Researcher: The target is the sulfate transporter/antisigma-factor antagonist STAS from Streptomyces.

Target sequence: MLTVHRTRHHNGGAELTAYREAYTGGEWQLYVAGEFDEATTGPLADVLDDACRQRAWRIVIDCSAVTFADVAFLRALLTPHAHDIQVVLASPSTAVRRLLQATGTVNRFPVTRRAWSTPTR

Starting nanobody, numbered sequentially along the chain: QVQLQESGGGLVQPGGSLRLSCAASGFTFIIVNMYWVRQAPGEGREWVSVIRISTGKTYYADSVKGRFTIARDNVKNTLYLLMDSLKSDDTAVYYCAAETLDTETNVLDLHWGQGTQVTVSS

Modelled complex:
Amino acid sequence: MLTVHRTRHHNGGAELTAYREAYTGGEWQLYVAGEFDEATTGPLADVLDDACRQRAWRIVIDCSAVTFADVAFLRALLTPHAHDIQVVLASPSTAVRRLLQATGTVNRFPVTRRAWSTPTR
Amino acid sequence: QVQLQESGGGLVQPGGSLRLSCAASGFTFIIVNMYWVRQAPGEGREWVSVIRISTGKTYYADSVKGRFTIARDNVKNTLYLLMDSLKSDDTAVYYCAAETLDTETNVLDLHWGQGTQVTVSS
């Protein structure tokens, strides 16, 4: 049986949905949308910290609907790297791509062409 | 051209063991992860195990933890899945997969082998 853990959160114009398939043993899938700055990124940072505590081997983040992102967003995305957890971006928006280019971190975040998928089968 | 070729499947009794091999060739990009994935008849693909090439760390699905071991021979570029204490539920086609990184585009691509049948039956 496939078990799905799902969390939704809204914070000041930022939206986060996280999925974890307990049966598959540690890949987390996140969807993020809206504006991410120091005021709005807290819930994302909390979910990423939780993935680290639960020893995810990879986190895939669909950030296609991110309309603004600053260094607070980047700082949150870098936290899993300290725990040897791969962060992969699906369909990064222009705002996200510009942030990574401006900060010289493009190579820290591989991109996947795999579409966001519903974890229910 | 990326090629993955699995071998080592077969018919085995419950409690038995098998070793699957996957020979990888034709890569012009960096391999970042290698996987074993299985598919039972009428079901979707189920992730079994992964090895991260940069660190050698291994991860397993709960259904196979303690029974299966993923290993890679870095010299021969060959991936193995050592399967012990096999159960009827392990019956499936087993696929090798590799994720490559295109360093020019920073895009991950996933490549699949042809699969090898494992049947666990009395």

Modeller: All structures here are predicted, and every verdict on binding is computed from them rather than measured.

Researcher: What happens with Glu99→Trp/Val107→Met, in the binder's CDR3?

Modeller: That candidate is predicted to bind far worse. Glu99 forms a salt bridge with target Arg58, while Val107 only brushes target Val111 and Arg113. After the swaps, no reliable binding position emerges. Trading the charge pair for a bulky ring is a plausible cause, though methionine may contribute.

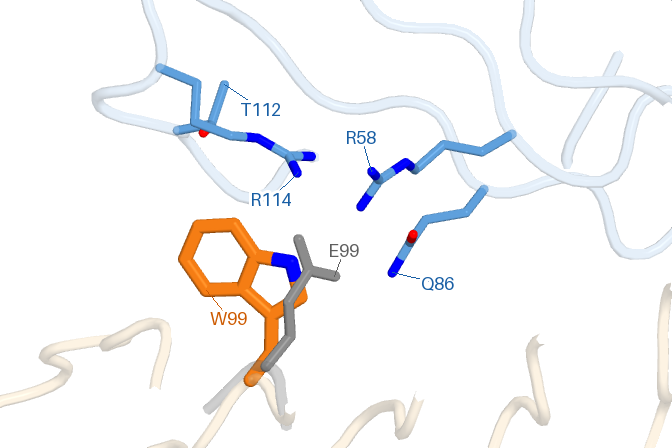
Glu99→Trp laid onto the earlier pose near target Arg58, Gln86 and Arg114, with the old side chain gray, the new one orange and target residues blue. These views use one predicted model apiece and draw its polar contacts as dashes; only those that persist from model to model count as bonds in the text.

Researcher: And Tyr35→Asp, in CDR1?

Modeller: It is predicted to be about neutral, so the start remains the baseline. Tyrosine rests against target Trp57 and hydrogen-bonds to target Arg58, whereas aspartate only grazes Trp57. The binder shifts and gains contacts that may compensate: its Trp47 meets target Trp57, its Tyr59 hydrogen-bonds to target Asp84, and its Leu108 reaches target Trp116.

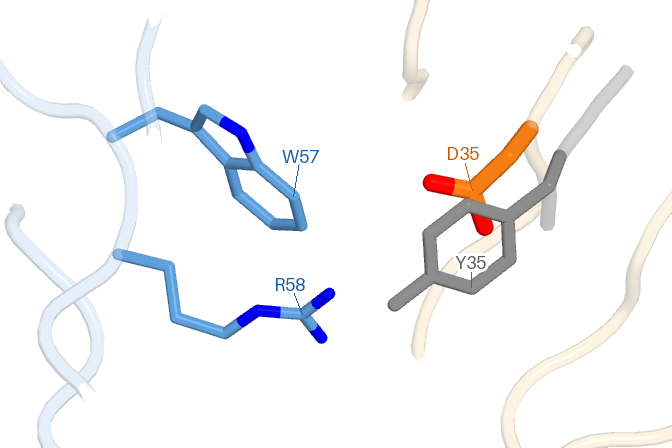
Tyr35→Asp beside target Trp57 and Arg58.

Researcher: How does Leu108→Ser/Asp109→Tyr fare in CDR3?

Modeller: It is strongly disfavored by the calculation, which cannot place the binder with confidence. Leu108 lies against target Val88 and Pro110 and shares a backbone hydrogen bond with target Val111, while Asp109 pairs with target Arg113. Serine offers little nonpolar surface and tyrosine has no charge, so either swap could be responsible.

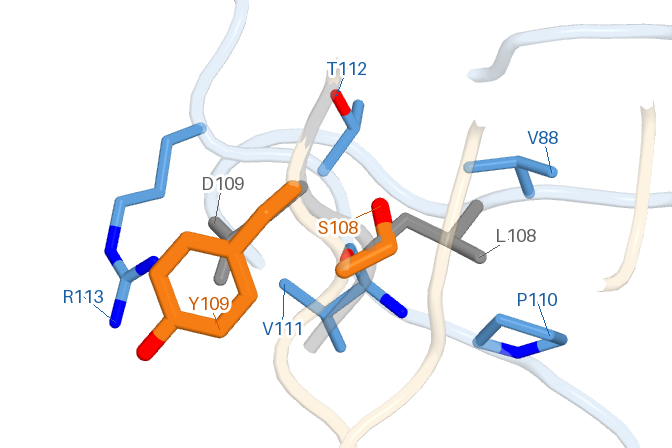
Leu108→Ser/Asp109→Tyr laid onto the earlier pose, with target Val88, Pro110, Val111 and Arg113.

Researcher: What about Glu99→Trp/Leu108→Tyr, in the same loop?

Modeller: By the model, this is much less likely to bind. Large aromatics replace both the acid facing target Arg58 and the leucine on target Val88 and Pro110, and no dependable pose results. Both candidates with Trp99 fare badly, which casts suspicion on it, but neither tests it alone.

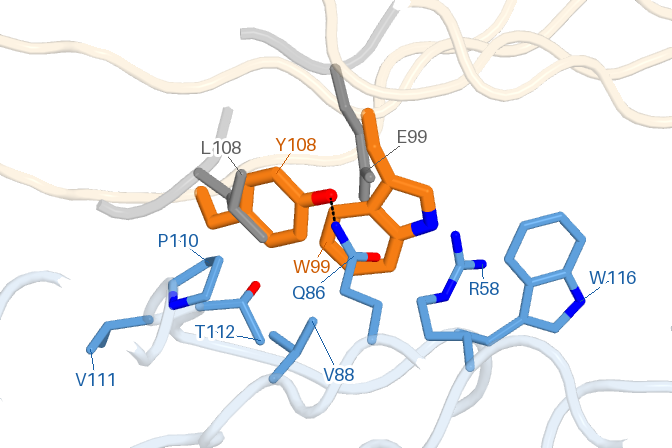
Glu99→Trp/Leu108→Tyr with target Arg58, Gln86, Val88, Pro110 and Trp116.

Researcher: In CDR2, what comes of Val50→Tyr/Arg52→Asp?

Modeller: A far poorer predicted binder. In the baseline, Val50 touches target Trp57, and Arg52 hydrogen-bonds to the backbone of target Trp57 and Asp84 while forming a salt bridge with that aspartate. The candidate has no trustworthy pose, so I can only infer that Asp52 repels the target's acid, that tyrosine crowds the tryptophan, or both.

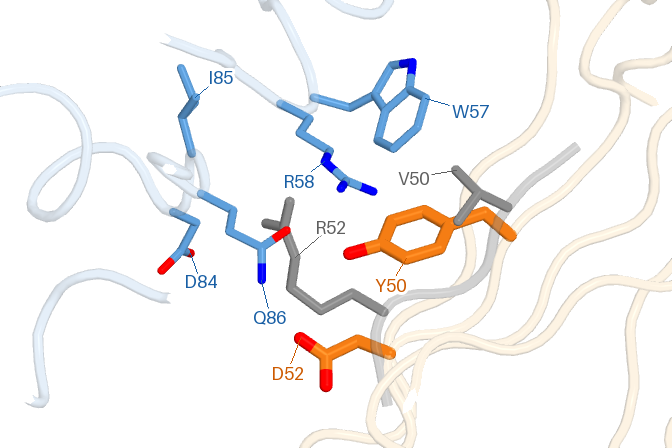
Val50→Tyr/Arg52→Asp near target Trp57, Arg58, Asp84 and Gln86.

Researcher: What does Phe29→His/Tyr35→Arg do in CDR1?

Modeller: It is predicted to bind better and becomes the baseline. Position 29 has no lasting target contact with either side chain. Arg35 keeps the packing against target Trp57, but gives up tyrosine's hydrogen bond to target Arg58 and puts a like charge near it. These contacts don't explain the gain, and this pair alone can't tell us which swap matters.

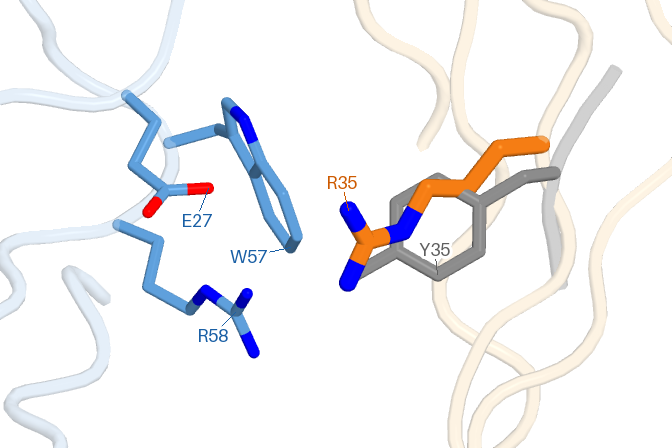
Tyr35→Arg with target Glu27, Trp57 and Arg58.

Researcher: And Ser54→Asp/Asn106→Ser, in CDR2 and CDR3?

Modeller: The calculation favors it, and both swaps carry forward. Asp54 lightly touches target Gln86, where Ser54 has no steady partner. Ser106 keeps the backbone hydrogen bond with target Val111 but loses asparagine's bonds to the backbone of target Val106 and Phe109.

Elsewhere, binder Arg35 gains a salt bridge with target Glu27, and binder Trp47 gains packing and a backbone hydrogen bond with target Ala22. Binder Arg52 loses its bond to the backbone of target Trp57. The new contacts may outweigh the losses.

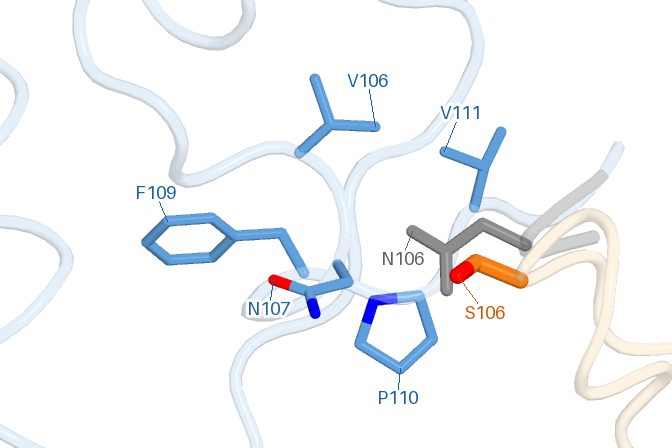
Asn106→Ser beside target Val106, Asn107, Phe109 and Val111.

Researcher: How about Arg52→Gln by itself, in CDR2?

Modeller: That swap is predicted to be strongly deleterious. Arginine lies against target Trp57 and Gln86 and holds target Asp84 by both charge and a hydrogen bond to its backbone. The shorter, neutral glutamine merely skims Trp57, and binder Lys57 loses its own salt bridge to Asp84. This site appears to need arginine's reach and charge.

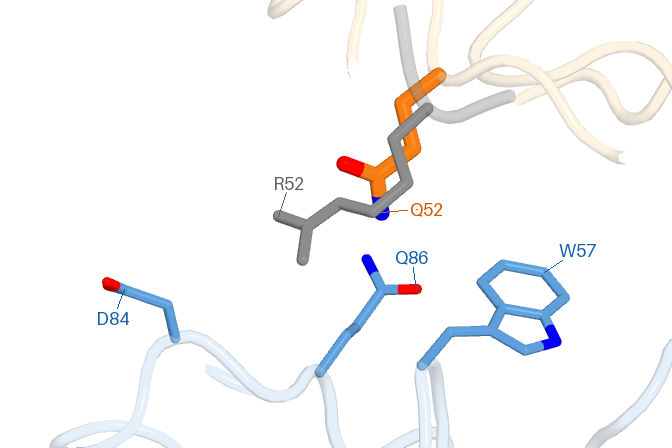
Arg52→Gln with target Trp57, Asp84 and Gln86.

Researcher: What is the verdict on Asn33→Asp/Leu110→Val, in CDR1 and CDR3?

Modeller: It is predicted to bind much worse. Position 33 exchanges packing against target Trp57 for a salt bridge with target Arg58, while the smaller Val110 loses leucine's contact with target Trp116. In the binder's framework, Val37 and Trp112 leave target Thr24, and Trp47 loses its backbone bond to target Ala22. One new salt bridge apparently can't offset all that.

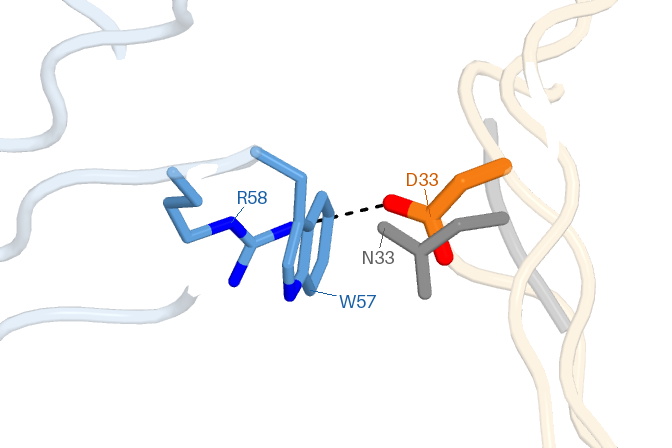
Asn33→Asp next to target Trp57 and Arg58.

Researcher: What if CDR3 gets its original residue back, with Ser106→Asn?

Modeller: That gives a better predicted binder and a new baseline. Asparagine again hydrogen-bonds to the backbone of target Val106 and Phe109, presumably because its amide reaches farther than serine's hydroxyl. The bond with target Val111 stays, though binder Leu110 comes off target Trp116.

This design differs from the Phe29→His/Tyr35→Arg candidate only by Asp54. The earlier paired gain therefore points to Ser54→Asp, although its light contact hardly explains why.

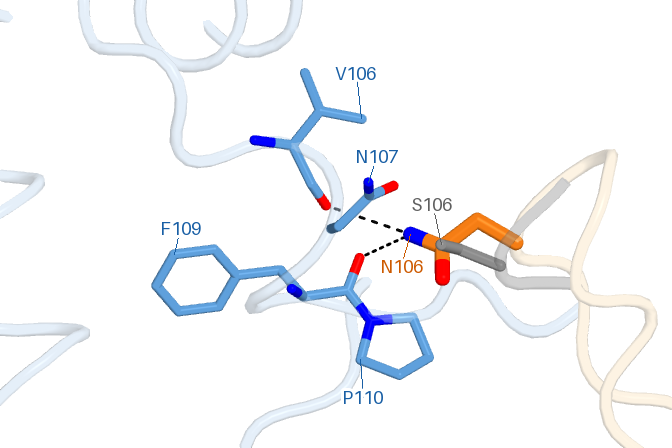
Ser106→Asn with target Val106, Asn107, Phe109 and Pro110.

Researcher: How does Arg52→Lys/Asn106→Asp compare, in CDR2 and CDR3?

Modeller: It is far less likely to bind, by the model. Lysine keeps the positive charge but scarcely reaches target Asp84, and loses arginine's packing against target Trp57 and Gln86. Asp106 retains only the backbone bond with target Val111, as fits a side chain lacking asparagine's hydrogen-bond donor. Framework contacts with target Ala22, Tyr23 and Thr24 also drop away. Either swap could drive the decline.

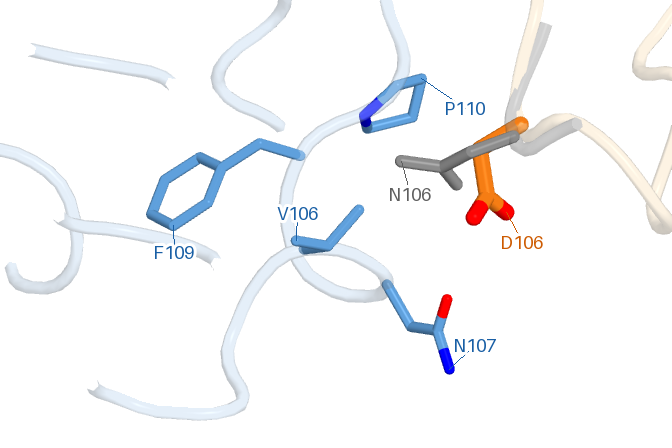
Asn106→Asp near target Val106, Asn107, Phe109 and Pro110.

Researcher: And Asn106→Gly alone?

Modeller: The calculation strongly disfavors it. Glycine preserves the backbone bond with target Val111 but has no side chain to reach target Val106 and Phe109. Binder Arg35 also loses its salt bridge with target Glu27, and binder Arg52 its packing against target Gln86. As with serine, the missing amide seems to matter, and glycine may loosen the loop too.

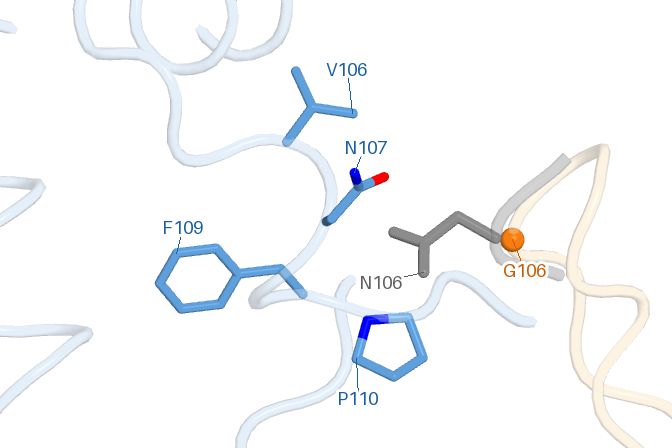
Asn106→Gly alongside target Val106, Asn107, Phe109 and Pro110.

Researcher: What does Val50→Ile do in CDR2?

Modeller: It is predicted to be deleterious. Both side chains sit against target Trp57, but with isoleucine, binder Val37 and Trp112 lose target Thr24, and binder Trp47 loses its backbone bond to target Ala22. The extra carbon may nudge the framework away from that target loop.

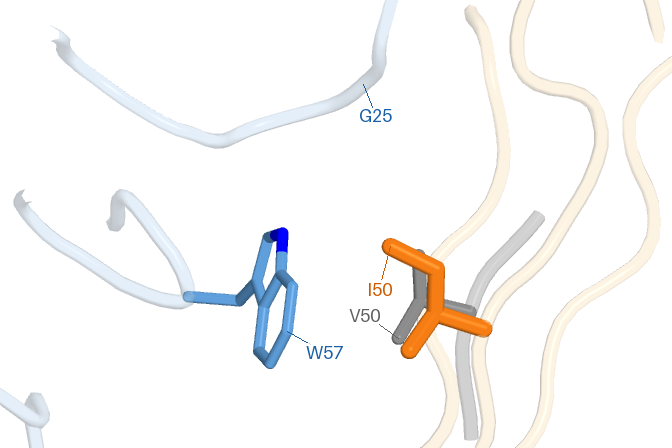
Val50→Ile with target Gly25 and Trp57.

Researcher: What about restoring the original CDR1 residue with Arg35→Tyr?

Modeller: The result is a poorer predicted binder, so Arg35 stays. In this baseline, arginine pairs with target Glu27, hydrogen-bonds to the backbone of target Thr24 and leans on target Trp57, despite the target's positive Arg58 and Arg114 nearby. Tyrosine keeps Trp57 and regains the Arg58 hydrogen bond, but loses the Glu27 and Thr24 links. The binder shifts, shedding framework contacts with target Ala22 and Thr24. This single swap supports a benefit from Arg35 itself, perhaps through anchoring that loop.

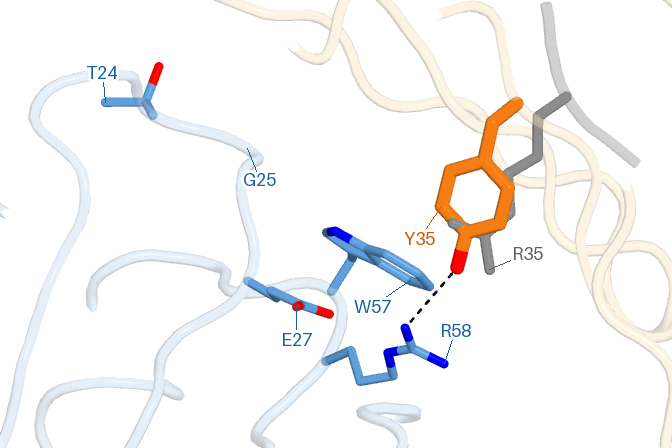
Arg35→Tyr among target Thr24, Gly25, Glu27, Trp57 and Arg58.

Researcher: How does Arg35→Asp/Leu108→Asn turn out, in CDR1 and CDR3?

Modeller: It is predicted to bind far worse, with no convincing placement on the target. An acid replaces the partner of target Glu27, and a polar amide replaces the leucine against target Val88 and Pro110. Both could hurt. The earlier neutral result for Asp35 is relative to tyrosine, which has no Glu27 salt bridge to lose.

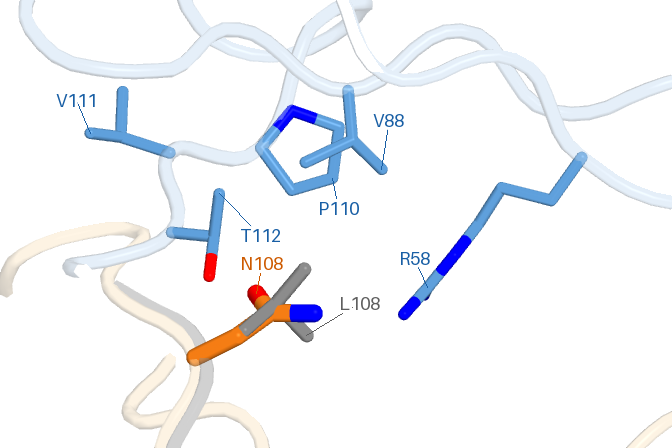
Leu108→Asn laid onto the earlier pose, with target Arg58, Val88, Pro110 and Val111.

Researcher: And Arg35→Thr/Asn106→Thr, in those same loops?

Modeller: This is heavily disfavored by the calculation, and the baseline stands. Thr35 trades arginine's contacts for packing against target Trp116. Thr106 touches target Asn107 and keeps the backbone bond with target Val111, but loses the bonds to target Val106 and Phe109. As the pose moves, binder Leu110 also meets Trp116, while framework packing against target Ala22 and Thr24 is lost. The new packing seems a poor substitute, though the two swaps can't be separated.

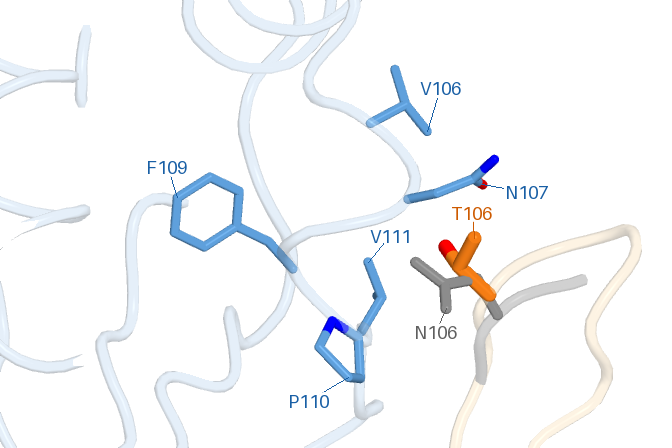
Asn106→Thr beside target Val106, Asn107, Phe109 and Val111.

Researcher: Which design is best overall?

Modeller: The one carrying Phe29→His/Tyr35→Arg/Ser54→Asp, with Asn106 restored. It is predicted to bind far better than the start, and its modelled interface is confident. The comparisons support Arg35 and Asp54, while the contribution of His29 is unknown.

Its sequence: QVQLQESGGGLVQPGGSLRLSCAASGFTHIIVNMRWVRQAPGEGREWVSVIRIDTGKTYYADSVKGRFTIARDNVKNTLYLLMDSLKSDDTAVYYCAAETLDTETNVLDLHWGQGTQVTVSS

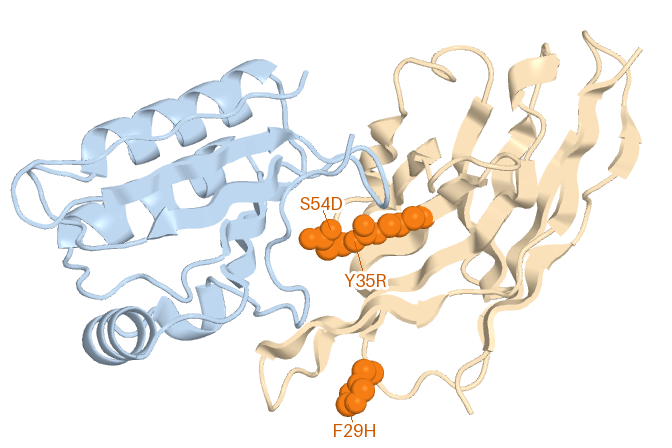
The whole final complex, with the target pale blue, the binder pale orange and the side chains that differ from the start as orange spheres.

Researcher: So what does this target want from a binder?

Modeller: The predictions favor surrounding target Trp57 with binder Asn33, Arg35, Val50, Arg52 and Tyr59, and matching the nearby charges. That means long, positive side chains on the binder, Arg35 for target Glu27 and Arg52 with Lys57 for target Asp84, and probably the acidic Glu99 for target Arg58. Aspartate is also preferred to serine at binder position 54.

In CDR3, they favor the amide of Asn106 for bonding to the target's backbone, and probably a nonpolar Leu108 against target Val88 and Pro110, although Leu108 and Glu99 are only changed in pairs. Framework Val37, Trp47 and Trp112 should stay against the target loop from Ala22 to Gly26, since several poorer predicted binders lose contacts there.

The calculations argue against extra bulk at binder position 50, replacing arginine at 35 or 52, and removing the amide at 106. Even a conservative swap that keeps its own contact can cost others across the modelled interface.